# Redesigning a Minibinder Against FlgN, Mutation by Mutation

The target is the flagellar protein FlgN from Priestia.

Target sequence: MKEIVEAIQSLSSVYEVLAKNTNLIFNALKTKDYKTKDSLEEQLQELYALKERAEIYLIHLVKEKANSLNLDDRRIEAILDIYPNGEEKMLVQYELEKMLSKIQQFQFYLKRNIEFAKSFIEVKGKELEFMFEAVQREQYQMNGPMLLNEDL

Starting minibinder sequence: MRRRERRRRLIRRLARLTGIDEDDVAVMLFAILQARQYDGDSFLFTPDGRLNEERAAELEARA

Folding the sequences together gives this model.
Amino acid sequence: MKEIVEAIQSLSSVYEVLAKNTNLIFNALKTKDYKTKDSLEEQLQELYALKERAEIYLIHLVKEKANSLNLDDRRIEAILDIYPNGEEKMLVQYELEKMLSKIQQFQFYLKRNIEFAKSFIEVKGKELEFMFEAVQREQYQMNGPMLLNEDL
Amino acid sequence: MRRRERRRRLIRRLARLTGIDEDDVAVMLFAILQARQYDGDSFLFTPDGRLNEERAAELEARA
């Protein structure tokens, strides 16, 4: 369980930095500080890559633990349901609750940026749907079939 | 490096298409990319703490 705790803590830290970065981007957008926005955007891409690697590592550890317990269910919730009450179980639960708080904070800042974009596009007289279609069309013309978000 | 160049070219093409200046297009493109990331399918854990099994399977397939 020690490795799972450490992996949760690592992922939680990535979410915390993601939230801070996303909040700073919002402030840069509001003040039209596009140089700062561009720099933060580059950092954001690196943070998404870290998030994905940390997620994969946690999945691997949980899968290994479930196997060692002869569980078919590979969810961390299933491990916790059968794991003996005590310090190890409580620490995992505590770290999960902390991580969920960081995820919620990050999602709040993401949603705020999306709502800002909706208002921004409407002020410029363009519908968000039109811009999505334009982005898809231009990505295809530049690179062929639509690329994953991480390619931009 | 390649990503930054592609994004800049995309911004320029979108600016020509829409008549919106490049700085404003850059904000719009960023926001569209943020909206894609906000899609619930892109998070391993839901806000209520449950594992997104579809996302987990996707990540395992990439690894």

No experiment stands behind what follows: the structures, and every effect on binding, are computed.

## R7Q/L29A/A63S

Would R7Q/L29A/A63S be predicted to help or hurt the interaction with FlgN?

Hurt, plainly, so the starting design stays the best design so far. R7, in the binder's helix 1, forms a salt bridge with the target's E41. L29, in helix 2, packs against target V135, and A63, at the chain's end, only grazes target I56. The model places none of the new side chains reliably. Glutamine carries no charge to pair with E41, which may contribute, though the three mutations are not separated.

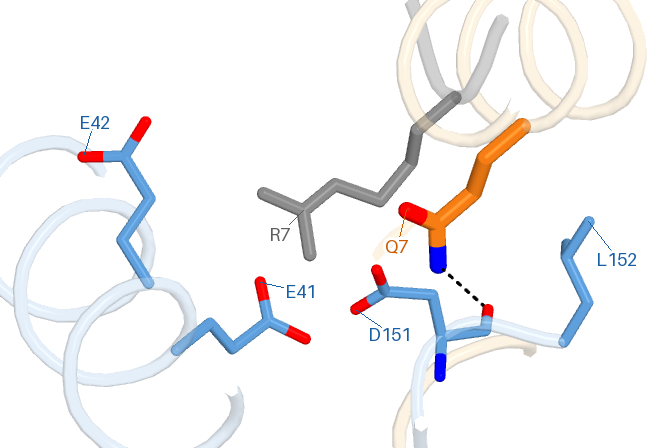
Close-up of R7Q, with the old side chain in gray, the new one in orange and target residues E41, E42, D151 and L152 in blue. Only one of the repeated predictions is pictured each time, with dashes for its possible hydrogen bonds; the text counts only contacts that most of the models share.

## R7L/Q34E/R62A

By prediction, can the R7L/Q34E/R62A variant out-bind the best design so far?

No, it falls clearly short, and nothing is carried forward. In the best design so far, R7 pairs with target E41, and R62 in helix 3 pairs with target E52. Q34, in helix 2, rests against target L110 and I114. The variant's interface is not modelled with confidence, so its new contacts cannot be read. Leucine and alanine cannot form either salt bridge, a likely part of the loss.

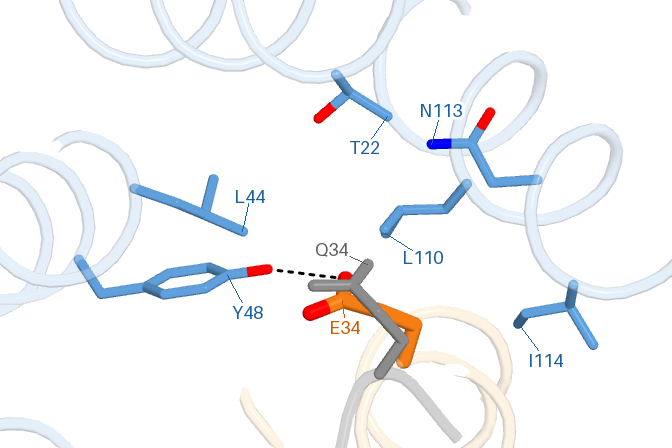
Close-up of Q34E with target residues T22, L44, Y48, L110, N113 and I114.

## L17W/D23E

Classify the L17W/D23E variant as affinity-enhancing, affinity-reducing or neutral toward FlgN, as predicted.

Neutral, so the best design so far is unchanged. L17, near the end of helix 1, sits at the edge of target A134, R137 and E138; W17 packs more firmly on A134. At the start of helix 2, E23 keeps D23's contact with target Y34, as might be expected when one acid replaces another. Elsewhere, the binder's L10 loses its contact with target Q139. The gain and the loss are both small.

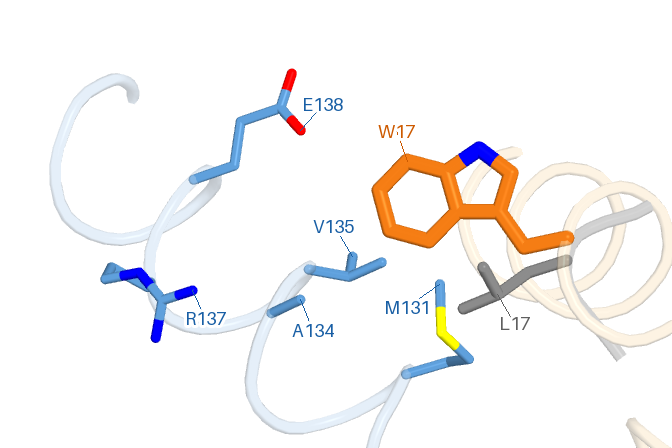
Close-up of L17W with target residues M131, A134, V135, R137 and E138.

## R7E/A31D/A56D

Would R7E/A31D/A56D be expected to help or hurt binding?

Hurt, plainly; none of the three is kept. R7 pairs with target E41, A31 in the middle of helix 2 packs on target A117, and A56 in helix 3 lies just within reach of target I59. No dependable placement emerges for the new acids. At position 7, glutamate would put a negative charge near the negative E41, a probable source of repulsion, but the variant cannot say how much each mutation costs.

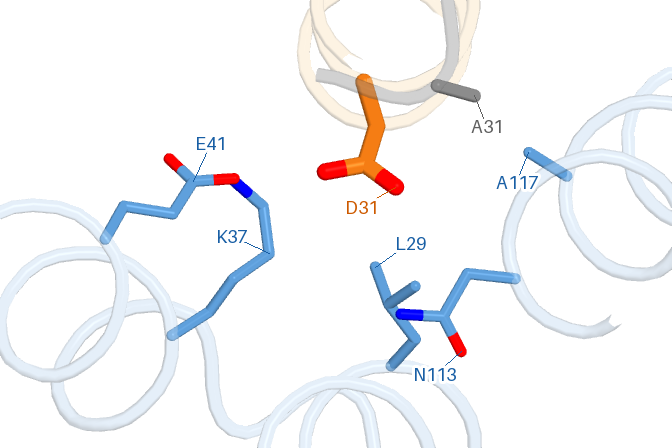
Close-up of A31D with target residues L29, K37, E41, N113 and A117.

## I32F/G49E

By prediction, can the I32F/G49E variant out-bind the best design so far?

No, it comes out clearly worse, and the design stays as it was. I32, in helix 2, packs against target M131, F132 and V135. G49, in the loop before helix 3, makes only slight contact with target E77 and L100. The computed pose of the variant is too uncertain to show what replaces these contacts. Phenylalanine is larger than isoleucine and may not fit the same apolar spot; G49E could also contribute.

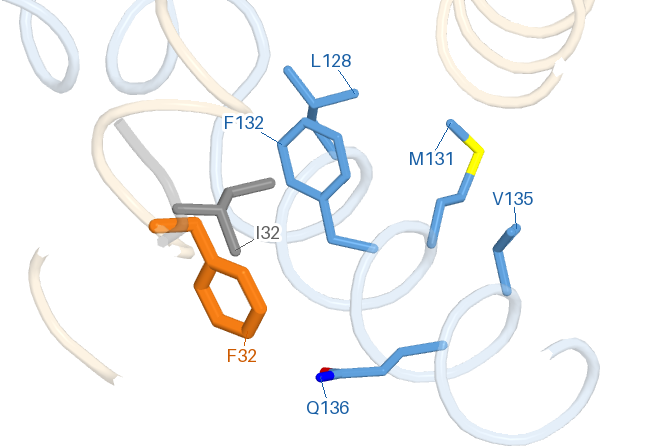
Close-up of I32F with target residues L128, M131, F132, V135 and Q136.

## A31V/R36N

Classify the A31V/R36N variant, as predicted: affinity-enhancing, affinity-reducing or neutral?

Affinity-reducing, by a plain margin, so A31 and R36 remain. Both lie in helix 2: A31 packs on target A117, and R36 lies along target N149. The model does not settle on positions for V31 or N36. Asparagine is shorter than arginine and uncharged, so it may lose the reach toward N149, but the pair of mutations is never split here.

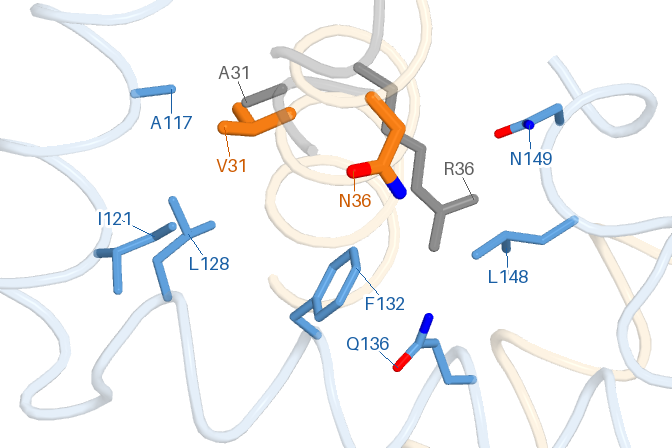
Close-up of R36N and A31V with target residues A117, I121, L128, F132, Q136, L148 and N149.

## D48G/E60D

Would D48G/E60D be predicted to help or hurt the interaction?

Neither, really, and the best design so far stands. D48, in the loop before helix 3, only grazes target L100, and G48 makes no lasting contact. In helix 3, E60 packs on target I59, whereas D60 forms a salt bridge with target K63. The binder's Y38 also loses its contact with target K111. One plausible reading is that the new charge pairing offsets the lost packing.

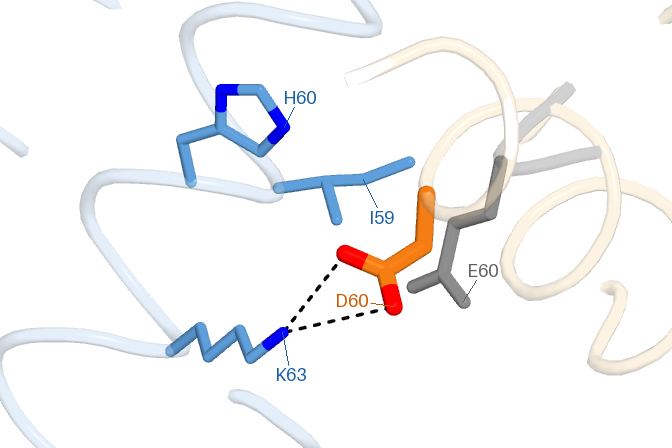
Close-up of E60D with target residues I59, H60 and K63.

## A26V/D48L/L51K

By prediction, can the A26V/D48L/L51K variant out-bind the best design so far?

No, it is plainly weaker in the computed ranking, and all three mutations are dropped. A26, in helix 2, sits at the fringe of target K37, and D48 does the same at target L100. L51, at the end of the loop, packs on target R75, and its backbone hydrogen-bonds to target E77. The new arrangement cannot be trusted in detail. Lysine beside R75 sets two positive charges close together, which may be unfavorable.

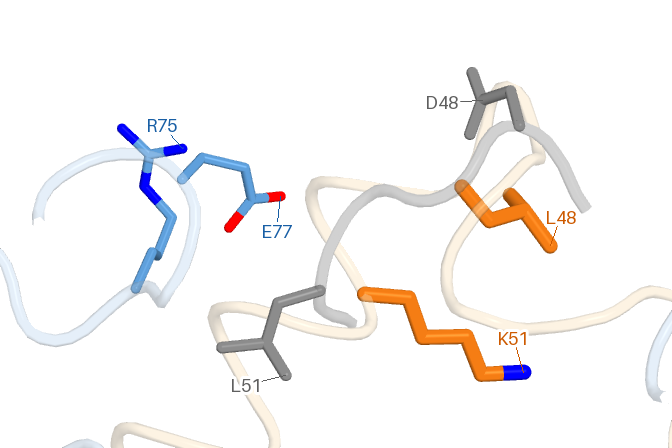
Close-up of L51K and D48L, with the variant laid onto the earlier design's pose and target residues R75 and E77 drawn.

## R3I/D23M

Classify the R3I/D23M variant, as predicted: affinity-enhancing, affinity-reducing or neutral?

Affinity-reducing, clearly, so R3 and D23 stay. R3, near the start of helix 1, packs on target D151 and L152, and its side chain hydrogen-bonds to the backbone of target E150. D23, in helix 2, packs on target Y34. Neither replacement gets a well-defined place in the model. Isoleucine's side chain cannot hydrogen-bond, so that link to E150 must go; D23M may matter too.

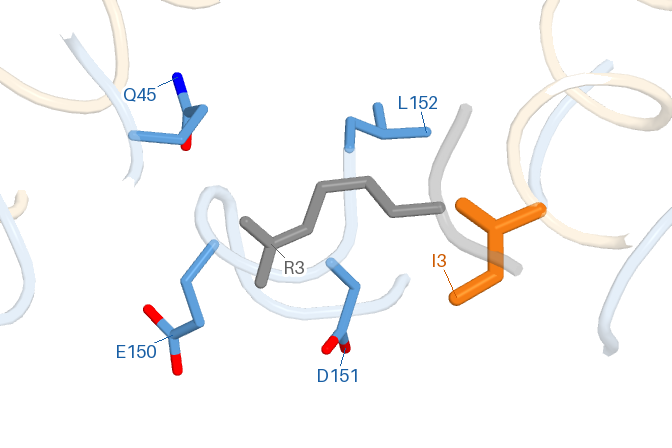
Close-up of R3I, with the variant laid onto the earlier design's pose and target residues Q45, E150, D151 and L152 drawn.

## F43L/E60A

Would F43L/E60A be expected to help or hurt binding?

Neither: it ties by prediction, and neither mutation is adopted. F43, in the loop after helix 2, packs on target F106 and Q107; L43 keeps Q107 but swaps F106 for Y15. In helix 3, A60 leaves only a faint contact with target I59 and K63, while the binder's R55 gains a salt bridge with target E52. Leucine is still apolar, which may be why position 43 keeps useful packing.

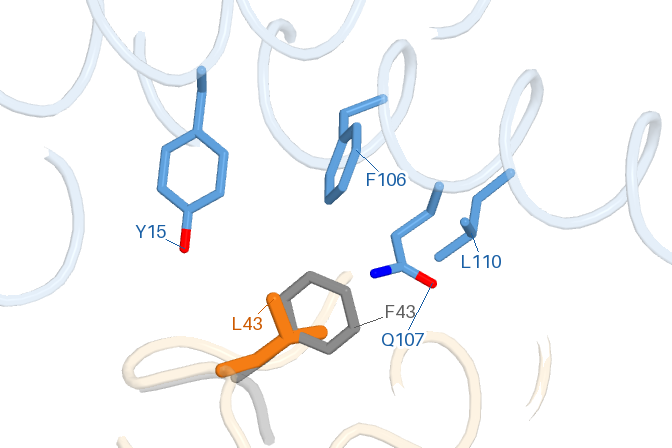
Close-up of F43L with target residues Y15, F106, Q107 and L110.

## R6Q/R9W/M28L/R36E

By prediction, can the R6Q/R9W/M28L/R36E variant out-bind the best design so far?

No, it falls plainly short, and the best design so far is kept. In helix 1, the side chain of R6 hydrogen-bonds to the backbone of target D151, and R9 brushes target M142. In helix 2, M28 packs on target F120, I121, K124 and M131, while R36 packs on N149. What the new residues touch is left unresolved. The variant strips positive charge from the side facing target E150 and D151, a possible cause among four mutations.

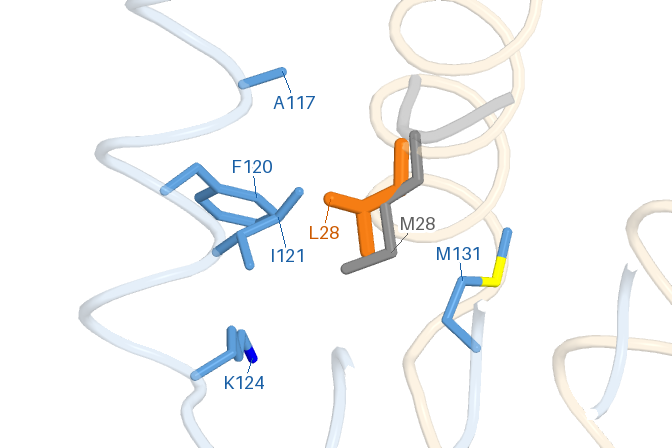
Close-up of M28L with target residues A117, F120, I121, K124 and M131.

## R13A/V27L/M28A

Classify the R13A/V27L/M28A variant, as predicted: affinity-enhancing, affinity-reducing or neutral?

Neutral, and nothing is carried forward. R13, in helix 1, has a salt bridge with target E138, a hydrogen bond to Q141 and packing on M142; A13 has no stable contact at all. In helix 2, L27 trades target L29, Y34 and F120 for I121, and A28 barely reaches I121 and L128. The binder's F43 gains target I103, while L10 and L14 lose contacts. With so much lost, the contacts do not explain the tie.

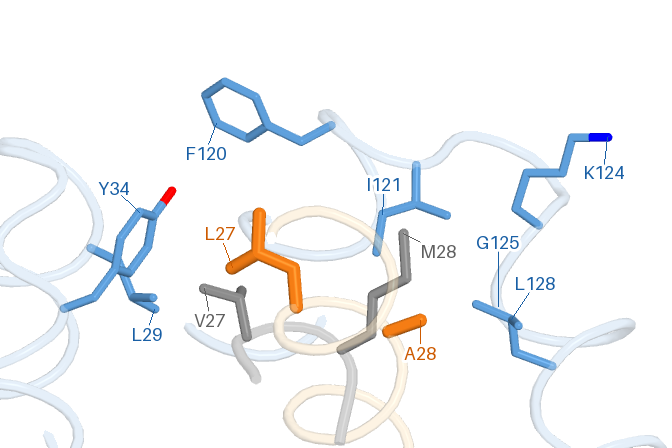
Close-up of V27L and M28A with target residues L29, Y34, F120, I121, K124, G125 and L128.

## L14N/L17K/F30W/E60Q

Would L14N/L17K/F30W/E60Q be predicted to help or hurt the interaction?

Hurt, plainly; the best design so far is unchanged. L14, in helix 1, packs on target A134, V135 and E138, with L17 at the edge of the same patch. F30, in helix 2, packs on target I25, L29 and E41, and E60 on I59. The variant's new contacts are not modelled reliably. Polar asparagine is a poor match for A134 and V135, a likely contributor, though four mutations arrive together.

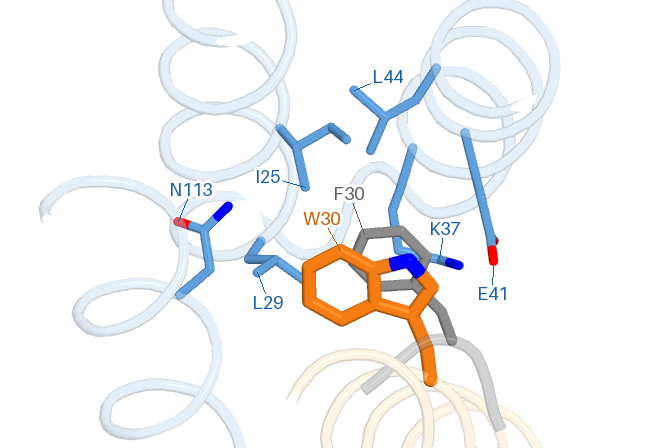
Close-up of F30W with target residues I25, L29, K37, E41, L44 and N113.

## R7L/I32G/L33P/Q37P

By prediction, can the R7L/I32G/L33P/Q37P variant out-bind the best design so far?

No, it falls far short, and all four mutations are rejected. R7 pairs with target E41. In helix 2, I32 packs on target M131, F132 and V135, L33 on L152, and Q37 on Y48. The model supports no clear replacement for any of these. Proline disrupts helices and glycine loosens them, so placing all three in helix 2 probably damages the binder's own fold, beyond the contacts lost.

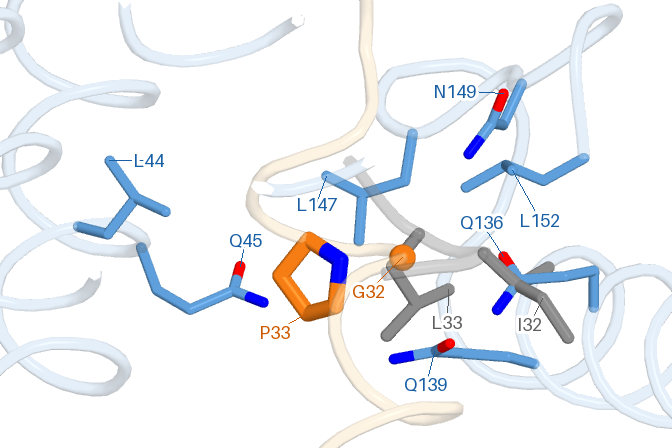
Close-up of I32G and L33P with target residues L44, Q45, Q136, Q139, L147, N149 and L152.

## A26S/L33Y/A35S/E60R

Classify the A26S/L33Y/A35S/E60R variant, as predicted: affinity-enhancing, affinity-reducing or neutral?

Affinity-enhancing, by a plain margin: all four mutations are carried forward. In helix 2, S26 hydrogen-bonds to target K37 and D38, where A26 only grazed K37. Y33 packs on target Q45 instead of L152, and S35 weakens the contact with I114. In helix 3, R60 keeps target I59, packs on R74 and hydrogen-bonds to its backbone. R3 and R6 lose hydrogen bonds to the target. Polar groups that can hydrogen-bond may explain part of the gain, but no single mutation is isolated.

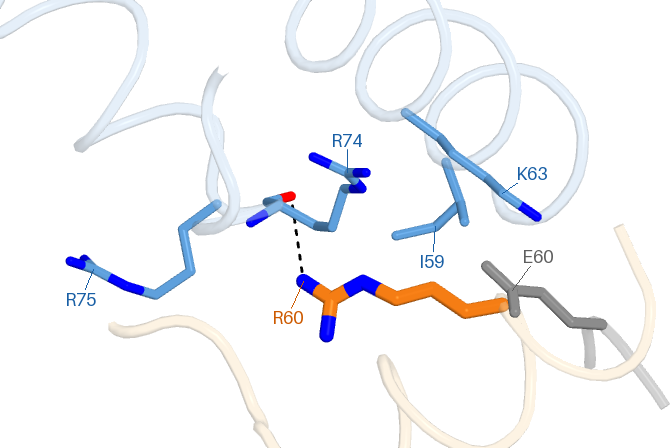
Close-up of E60R with target residues I59, K63, R74 and R75.

## M28R/F43L/D48R/R60P

Would M28R/F43L/D48R/R60P be expected to help or hurt binding?

Hurt, by a large margin, so the best design so far keeps its four recent mutations and gains none. R28 swaps target M131 for K118 and a salt bridge with E129. L43 loses F43's packing on target K51, F106 and Q107, R48 finds no partner, and P60 gives up R60's contacts with I59 and R74. The whole pose shifts. Proline within helix 3 may disturb the fold, but the shares of blame are unknown.

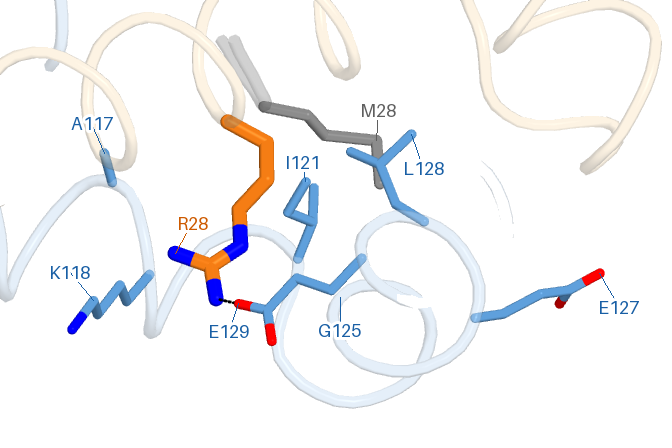
Close-up of M28R with target residues A117, K118, I121, G125, E127, L128 and E129.

## F45L/R62Q

By prediction, can the F45L/R62Q variant out-bind the best design so far?

No, it is plainly worse, and both original residues stay. F45, in the loop, packs on target M99; L45 packs on I103 instead. R62, in helix 3, has a salt bridge with target E52, and Q62 has no steady contact. The binder's P47 also loses target Q107, and R60 loses R74. Uncharged glutamine cannot replace the salt bridge, which probably accounts for some of the loss.

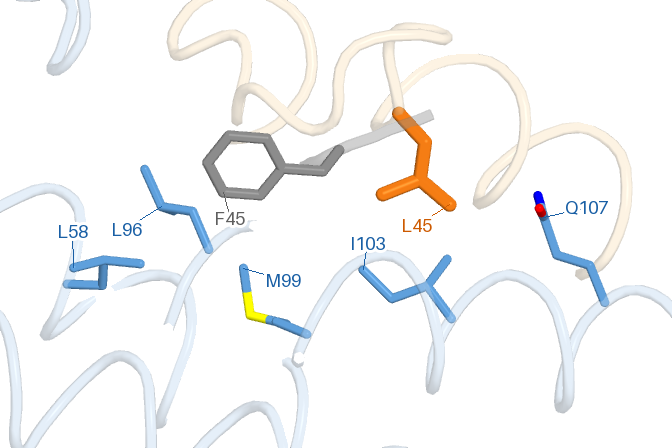
Close-up of F45L with target residues L58, L96, M99, I103 and Q107.

## F30Y/Q37H

Classify the F30Y/Q37H variant, as predicted: affinity-enhancing, affinity-reducing or neutral?

Affinity-enhancing, plainly, so both mutations join the best design so far. Both sit in helix 2. Y30 keeps F30's packing on target I25, E41 and N113, adds L29, and hydrogen-bonds to N113. H37 still packs on target Y48 and now hydrogen-bonds to D151. R3 and R7 also gain hydrogen bonds to the target's backbone, while L17, T18 and V25 each lose a contact. Tyrosine keeps the aromatic ring and adds a hydroxyl, a likely but unisolated advantage.

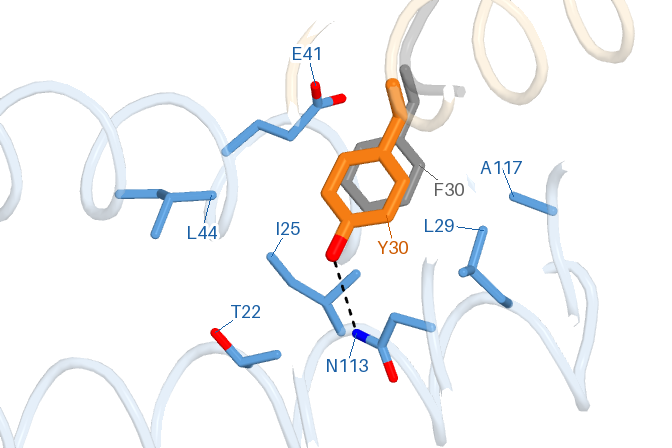
Close-up of F30Y with target residues T22, I25, L29, E41, L44, N113 and A117.

## A31V/Y38V/S42D

Would A31V/Y38V/S42D be predicted to help or hurt the interaction?

Help, plainly, and all three are carried forward. In helix 2, V31 keeps target A117 and K118 and adds L128. V38 gives up target I114 but keeps L110 and K111, and its backbone hydrogen-bonds to Q107. In the following loop, D42 forms a backbone hydrogen bond to target K51, where S42 had no steady contact. Valine's larger apolar surface at position 31 may help, though the three mutations are not separated.

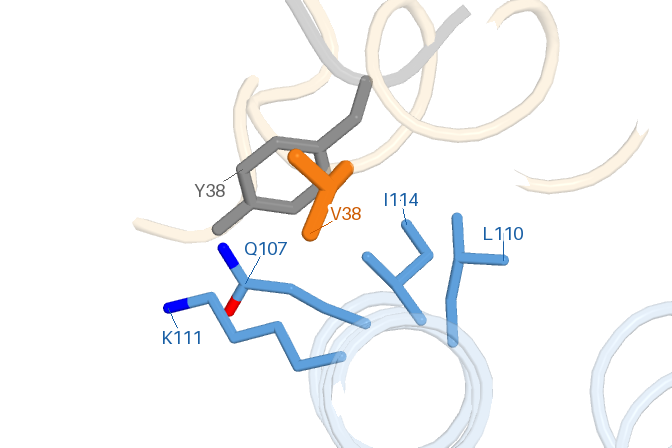
Close-up of Y38V with target residues Q107, L110, K111 and I114.

## The final design

This last variant is the overall best, and its predicted binding is far better than the starting design's. It carries A26S, F30Y, A31V, L33Y, A35S, Q37H, Y38V, S42D and E60R.

Final sequence: MRRRERRRRLIRRLARLTGIDEDDVSVMLYVIYQSRHVDGDDFLFTPDGRLNEERAAELRARA

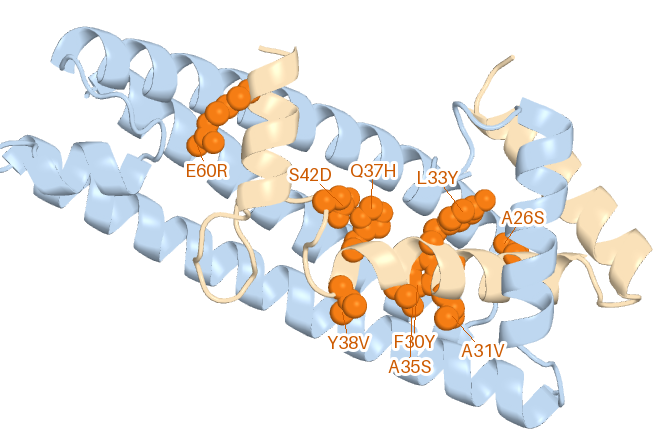
The whole final complex, with the target in pale blue, the binder in pale orange and the side chains that differ from the start shown as orange spheres.

## What FlgN wants from a binder

The predictions favor positive charge along one side of helix 1. In the final model, R3 and R6 pair with target E150, and R7 with D38 and E41. Every variant that replaces R7 is predicted to be worse, though always alongside other mutations. R62, facing target E52, follows the same pattern. Not every salt bridge looks essential: R13 is lost in a variant that ties.

Helix 2 carries the center of the interface. Position 32 favors a compact apolar residue against target M131 and F132; phenylalanine and glycine both appear in losing variants. Position 30 favors an aromatic ring that can also hydrogen-bond near N113, with tyrosine in a winning variant and tryptophan in a losing one. Position 28 seems to tolerate alanine, while arginine there belongs to a much worse variant. Valine at 31 appears in both a losing and a winning variant, so its value depends on its companions or is small. Serine at 26, tyrosine at 33 and histidine at 37 all come with predicted gains and add polar contacts.

In the loop, F43 and F45 offer apolar packing. Leucine at 43 ties in one variant, so the ring there may not be strictly needed. Position 60 accepts several side chains, with arginine in the winning combination.

What the predictions advise against is proline within the helices, acids in place of the helix 1 arginines, and polar residues where L14 meets target A134 and V135. Since most mutations were tried in groups, these are leanings to test one at a time, not settled rules.